The target is citrate lyase ACP from Bacillota, possibly a single domain of the protein: MIGTAGKENKQDCLVRVEIKKEGGIEVSLKSSVGKLFGNQMKRAAAEAADELEVMHAYIEIIDDGSFDYAIKARTKTAIKRAGRGQN

The starting design is a minibinder of 75 residues: MKELTKEEFEKRRKKNAKLLYKAYKKAKETGVWSAEQLQNMPPAPTDLEEAKEMLDAFNNSDEMQKAFAKLEEEQ

This is the structural model for those sequences.
């Protein structure tokens, strides 16, 4: 089950989520500001999963300077799309 | 993907925080986020469901609250 949200644009991120049956939450981040904000961005993605009560997922993020709220919102959207299998 | 210099990042971040602050103040005054304001967010939501998620995350963001406090001091 895979869902996506966002785009590789300035101040945006492309988030891809694969829902898993085990392994916990794994976040892969590639960001133009990863050295400065990488941990904060990974935390926002993990919070998105936690708030939706998703225990196992692979979250892949390609970011070009997003605020933490955008990372969180895009991740929640991608999770919901993955759970639907479509839309 | 090219890494941003600290200067380039800070300039871009401040510009976008100012845009968000303007939209935020307008929405508090009117009680709603208009479609135009949503489309001008950096980044913009792609549909109504995502707009709801973005506004919720935005309203609860410590990063945004801190950025707005700094902009308020500069006013």
């Amino acid at each position: 089950m895979i869902g996506t949200a966002g785009k590789e644009n300035k101040q945006d991120c492309l988030v891809r989520v694969e829902i898993k049956k085990e392994g916990g939450i794994e976040v892969s981040l590639k960001s133009s500001v990863g050295k400065l904000f990488g941990n904060q961005m990974k935390r926002a993605a993990a919070e998105a999963a936690d708030e939706l009560e998703v225990m196992h997922a692979y979250i892949e993020i390609i970011d070009d300077g997003s605020f933490d709220y955008a990372i969180k919102a895009r991740t929640k959207t991608a999770i919901k799309r993955a759970g639907r299998g479509q839309n | 993907m090219k890494e941003l210099t600290k200067e380039e990042f800070e300039k871009r971040r401040k510009k976008n925080a100012k845009l968000l602050y303007k939209a935020y103040k307008k929405a508090k005054e009117t009680g709603v986020w208009s479609a135009e304001q949503l489309q001008n967010m950096p980044p913009a939501p792609t549909d109504l469901e995502e707009a709801k998620e973005m506004l919720d995350a935005f309203n609860n963001s410590d990063e945004m609250q801190k950025a707005f406090a700094k902009l308020e001091e500069e006013q």

The site on the target has a hydrophobic stretch formed by V33, L36, F37, F67 and Y69. Polar Q11, S32, D64 and D68 border it, and a nearby helix presents positively charged K72, R74, K76, K80, R81 and R84. Every structure and binding effect described here comes from computation rather than measurement.

Each candidate is made from and compared with the template, the best design so far. Mutations always refer to the binder.

Problem: What does E63Q do in the binder's fourth helix?

Solution: Predicted binding stays about the same, so the template stands. Glutamine removes a negative charge near target D68 and keeps the hydrogen bond to its backbone, but loses contact with target F67. The two effects may cancel.

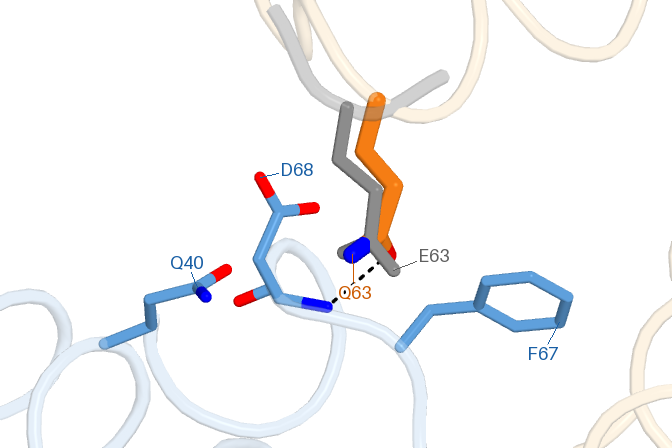
E63Q beside target F67 and D68, with the old side chain gray, the new one orange and target residues blue. Dashes in these pictures mark polar contacts in a single prediction; only those that persist from model to model count as bonds in the text.

Problem: How does the binder respond to E3L in its opening loop and E53Q in its third helix?

Solution: The pair is predicted to make little difference and is set aside. Leucine rests against target S32, which E3 only grazes. Glutamine gives up salt bridges to target K76 and K80, but binder E49 switches from target R84 to K80, perhaps compensating.

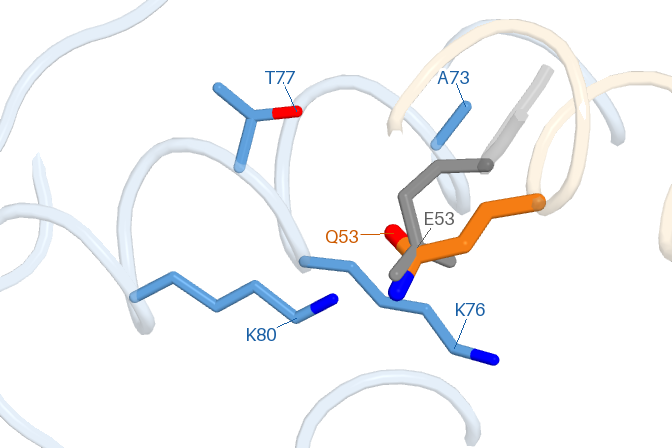
E53Q with target A73, K76, T77 and K80.

Problem: What happens when N16S, in the first helix, accompanies E63Q?

Solution: This candidate is predicted to boost binding and becomes the template. N16 lies against target Q11 and F67; the smaller serine still touches F67 and forms a hydrogen bond to Q11. Q63 behaves as before. Since E63Q alone changes little, the gain points to serine, at least in this pairing.

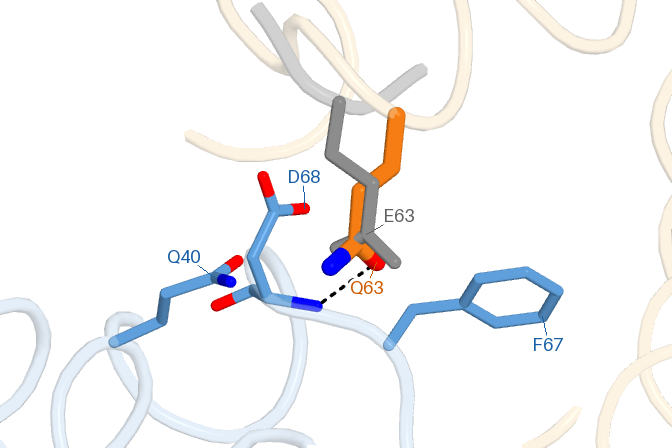
E63Q with target Q40, F67 and D68.

Problem: What is the effect of K6L, early in the first helix?

Solution: Binding is predicted to hold steady, and the template keeps K6. Leucine packs against target L36, which lysine hardly reaches, while binder L20 loses touch with target F67.

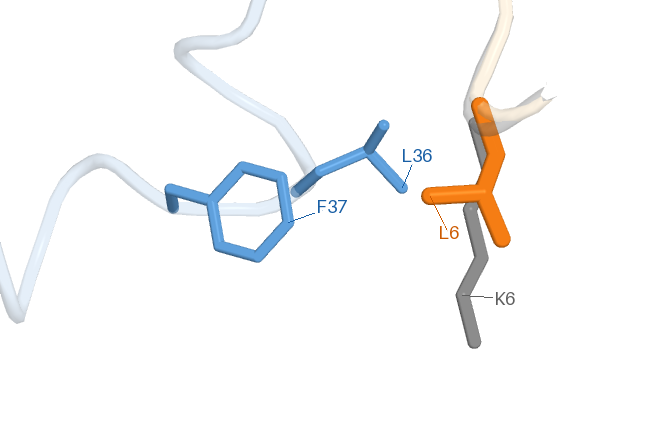
K6L near target L36 and F37.

Problem: How do L4S in the opening loop and A57W in the third helix fare together?

Solution: They are predicted to diminish binding severely and are dropped. In the template, L4 touches target S32 and V33, and A57 fits against target Y69 and K72. The candidate has no reliably modelled placement, so its contacts are unknown. Tryptophan may be too bulky, but neither mutation can be singled out.

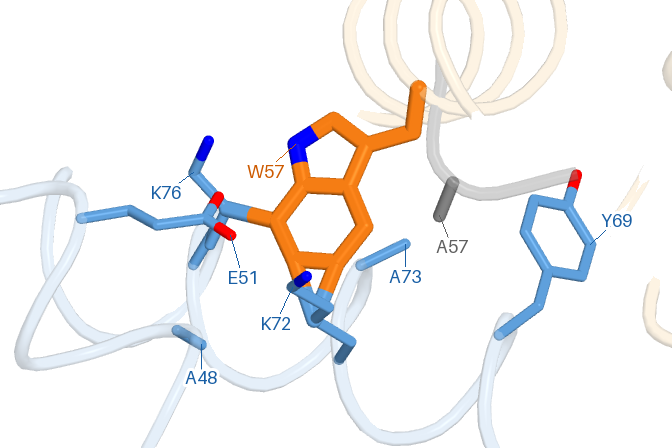
A57W with target Y69, K72, A73 and K76.

Problem: What follows from E53W and F58R, both in the third helix?

Solution: This pair is predicted to diminish binding greatly and is discarded. Tryptophan spreads over target A73, K76, T77 and K80 but cannot form glutamate's salt bridges. Arginine still touches target Y69, putting a charge where an aromatic ring sits in the template. Binder D47 and E49 also lose salt bridges. Making the binder less negative beside a positive helix is a plausible cause, though the two mutations cannot be separated.

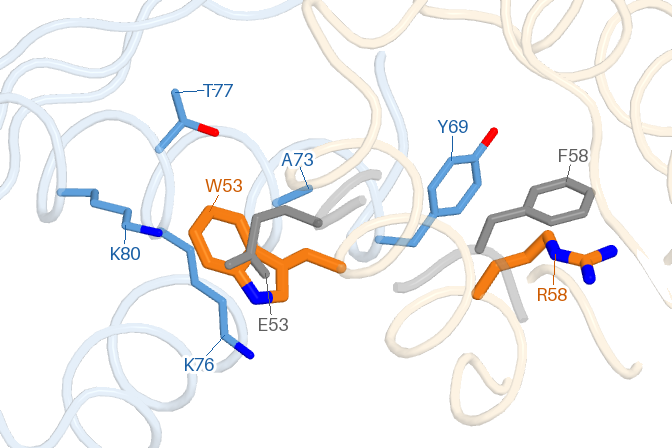
E53W and F58R with target Y69, A73, K76 and K80.

Problem: What about M54F in the third helix, together with Q63E?

Solution: Predicted binding hardly moves, and neither is kept. Phenylalanine retains methionine's contacts with target Y69 and A73 and adds R74, while binder E50 loses its packing there. E63 regains target F67 along with the like charge near D68.

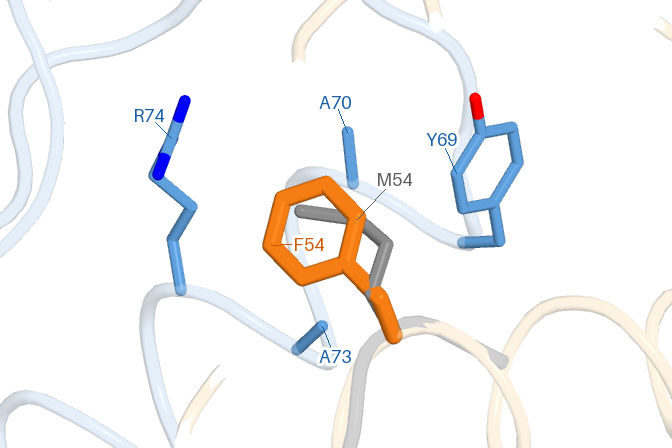
M54F with target Y69, A70, A73 and R74.

Problem: What does L4R do in the opening loop?

Solution: It leaves predicted binding much as it is, so L4 stays. Arginine exchanges contact with target V33 for a salt bridge to D64. The hydrogen bond to target S32 runs between backbones and survives, which may explain the tolerance.

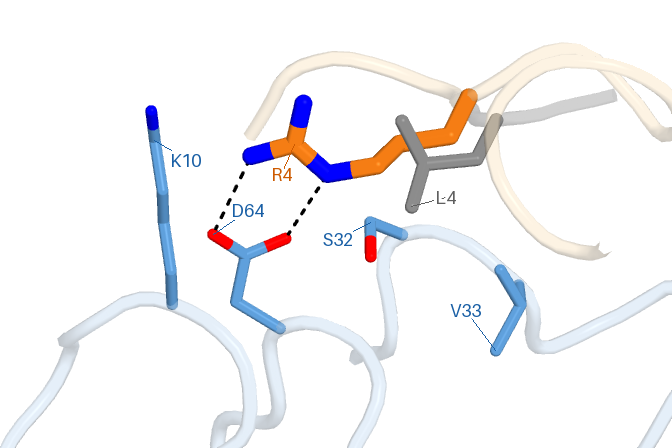
L4R with target S32, V33 and D64.

Problem: How does T46E, in the loop before the third helix, affect binding?

Solution: The mutation is predicted to boost binding and joins the template. Threonine forms a hydrogen bond to target R81. Glutamate makes a salt bridge there, lies against target R74 and accepts a hydrogen bond from the backbone of target G6. Both its charge and its reach appear to suit this positive patch.

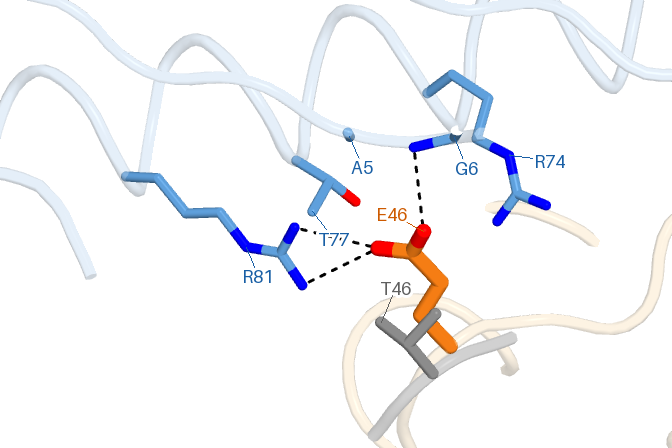
T46E with target G6, R74 and R81.

Problem: And E46D at the same position?

Solution: Aspartate is predicted to diminish binding, so E46 remains. One carbon shorter, it forms a salt bridge with target R74 but loses R81 and G6. Charge alone is apparently not enough.

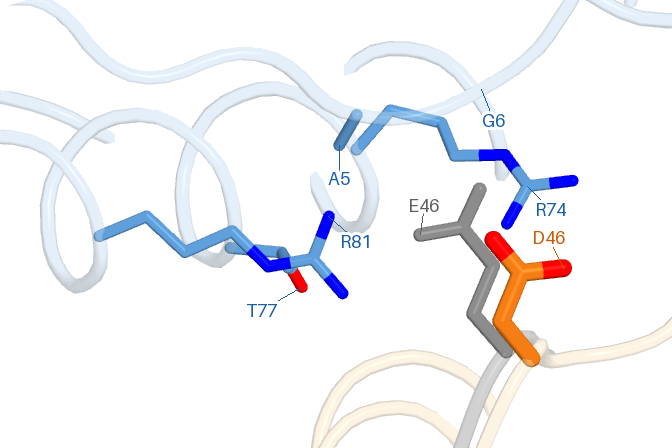
E46D with target G6, R74 and R81.

Problem: What comes of R13Q in the first helix?

Solution: A boost in binding is predicted, and Q13 is carried forward. Arginine touches target F67 and bonds to the backbone of S66, whereas glutamine keeps only the F67 contact. The contacts do not explain the gain, although a neutral side chain may sit more easily beside this hydrophobic surface.

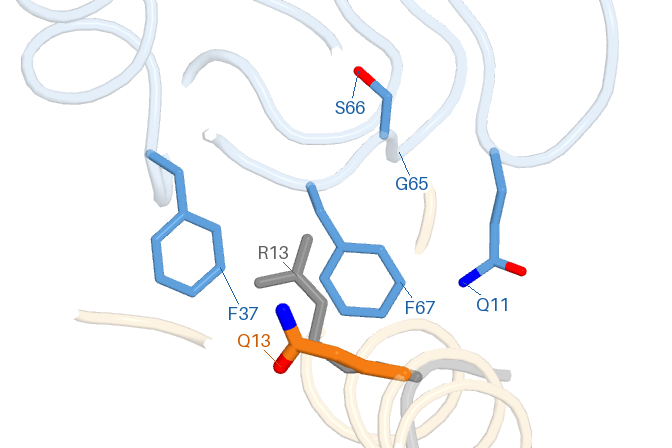
R13Q with target G65, S66 and F67.

Problem: How does R12A, one residue earlier, compare?

Solution: It is predicted to diminish binding sharply, and R12 is retained. Arginine holds target D64 through a salt bridge and a hydrogen bond to its backbone, and lies against K10 and Q11. Alanine merely brushes target Q11. Losing the grip on D64 probably outweighs any relief from the like charge of target K10.

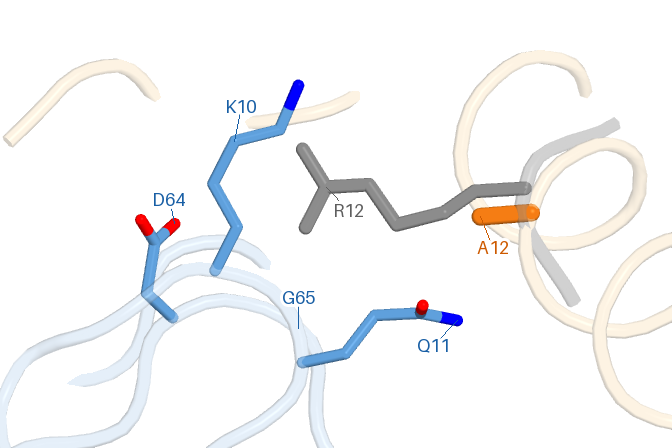
R12A with target K10, Q11 and D64.

Problem: What does S16Q do in the first helix?

Solution: Binding is predicted to diminish steeply, so serine stays. Glutamine touches target Q11 and F67 but lacks the hydrogen bond to Q11, as does the original asparagine. The position seems to favor a short polar side chain.

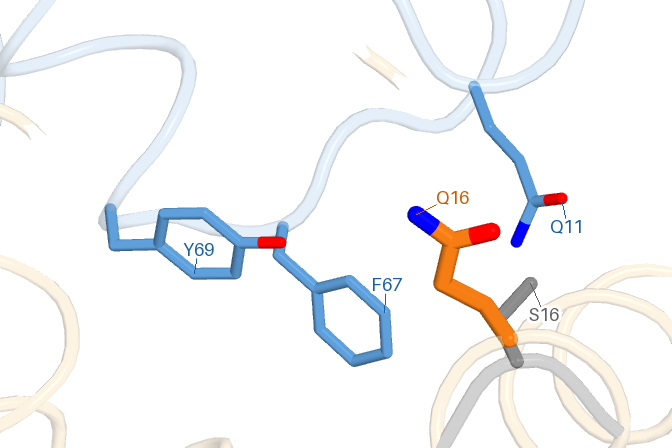
S16Q with target Q11, F67 and Y69.

Problem: What is the result of F9N, also in the first helix?

Solution: The mutation is predicted to diminish binding greatly and is not kept. Phenylalanine covers target V33, F37 and G65, while asparagine touches V33 and L36. A polar amide among these hydrophobic side chains likely gives up water without finding a hydrogen bond in return.

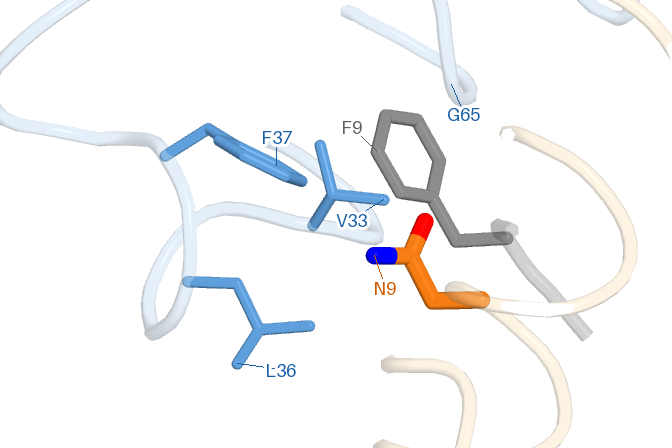
F9N with target V33, L36 and F37.

Problem: And F9A?

Solution: Alanine is predicted to boost binding and enters the template. It touches only target V33, but binder K6 now meets target K35, and binder E10 meets target L36. A small nonpolar residue may let the helix settle differently. This suggests that asparagine's trouble is its polarity more than the missing ring.

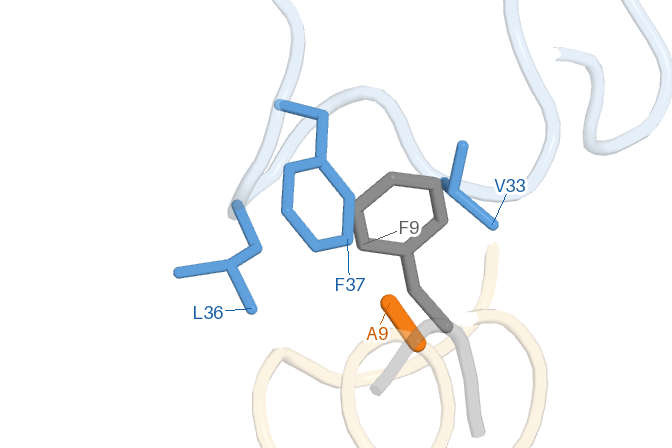
F9A with target V33, L36 and F37, the old binder superimposed on the new pose.

Problem: What does K6L do with A9 in place?

Solution: Predicted binding is again essentially unchanged, and K6 stays. Lysine now touches target K35 and L36, and leucine keeps only L36. Binder A9 and Q13 also reach target L36, but binder Q63 loses a hydrogen bond to target D68.

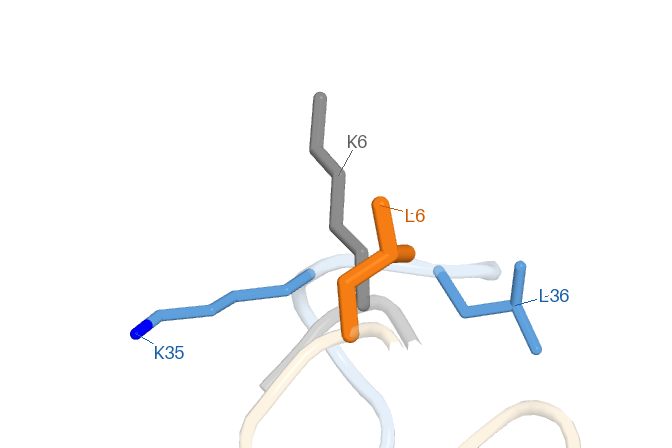
K6L with target K35 and L36.

Problem: How do M41L in the central loop and A67L in the fourth helix fare together?

Solution: The pair is predicted to boost binding, and both join the template. Binder L41 gives up methionine's contact with target Y69, and the backbone of binder P42 shifts its hydrogen bond from target Y69 to Q11. Binder L67 reaches target F37 and F67, where alanine has no lasting contact. Covering those rings is an appealing explanation, but neither mutation is tested alone.

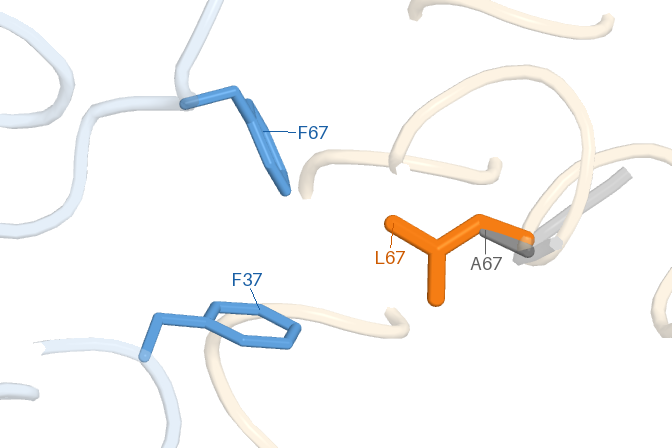
Binder A67L with target F37 and F67.

Problem: What does E50D do in the third helix?

Solution: It is predicted to diminish binding, so the template keeps E50. Aspartate preserves the salt bridge to target R74 and the hydrogen bond to T77, but loses packing against A73 and R74. Glutamate's extra carbon seems to supply useful contact.

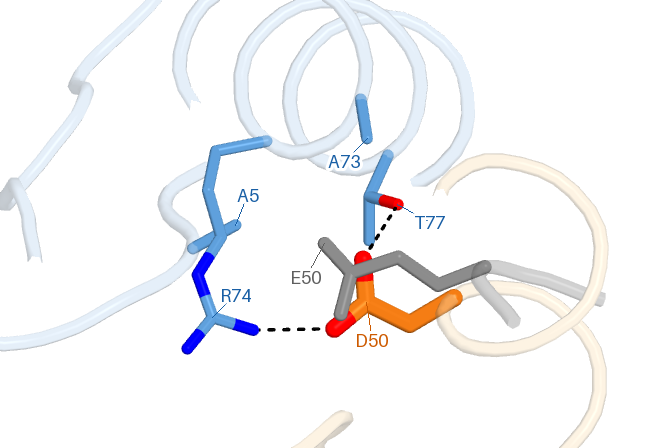
E50D with target A73, R74 and T77.

Problem: What happens with E10R in the first helix and A57P in the third?

Solution: Together they are predicted to diminish binding severely, and neither is kept. Arginine touches target L36 just as glutamate does, while proline loses alanine's contacts with target Y69 and K72. Proline lacks the backbone NH that a helix relies on and may distort it, though E10R could also contribute.

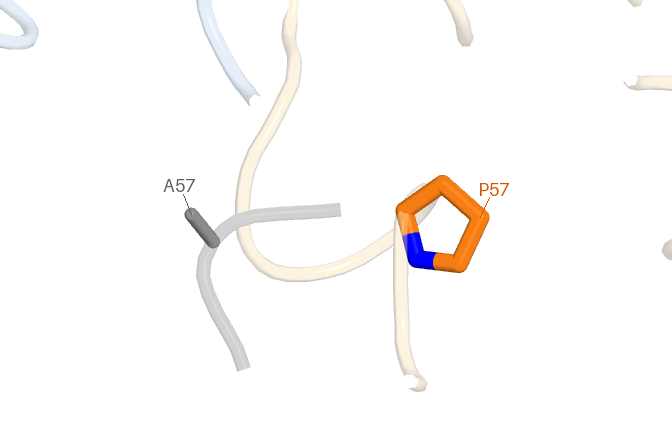
A57P, with the old binder superimposed on the new pose and no target residue near enough to show.

The best design carries F9A, R13Q, N16S, M41L, T46E, E63Q and A67L. It is predicted to bind far better than the starting design, and its interface is modelled with confidence: MKELTKEEAEKRQKKSAKLLYKAYKKAKETGVWSAEQLQNLPPAPEDLEEAKEMLDAFNNSDQMQKLFAKLEEEQ

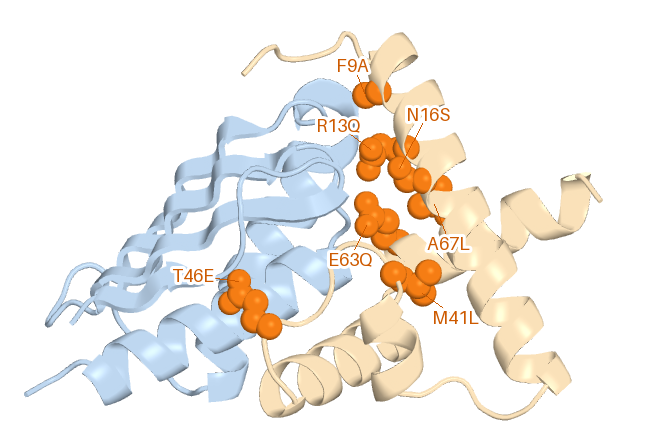
The final complex, with the target pale blue, the binder pale orange and the side chains that differ from the start as orange spheres.

Along the binder's first helix, the predictions favor small nonpolar A9 against target V33 and L36, R12 paired with target D64, and short S16 bonded to target Q11. Neutral Q13 suits the space between them, and in the final model it touches the hydrophobic stretch and bonds to the backbone of target G65 and S66. Binder L20, M54, A57, F58, M64 and L67 provide nonpolar cover for target F37, F67 and Y69.

Facing the target's positive helix, the predictions favor acidic residues with enough reach. Glutamate does better than aspartate at binder positions 46 and 50, and D47, E49 and E53 add further salt bridges. Binder positions 4 and 6 tolerate the single changes tried.

The predictions argue against asparagine at binder position 9, alanine at 12 and glutamine at 16. Tryptophan or proline at 57, and E53W with F58R, also call for caution, although that evidence comes only from paired mutations.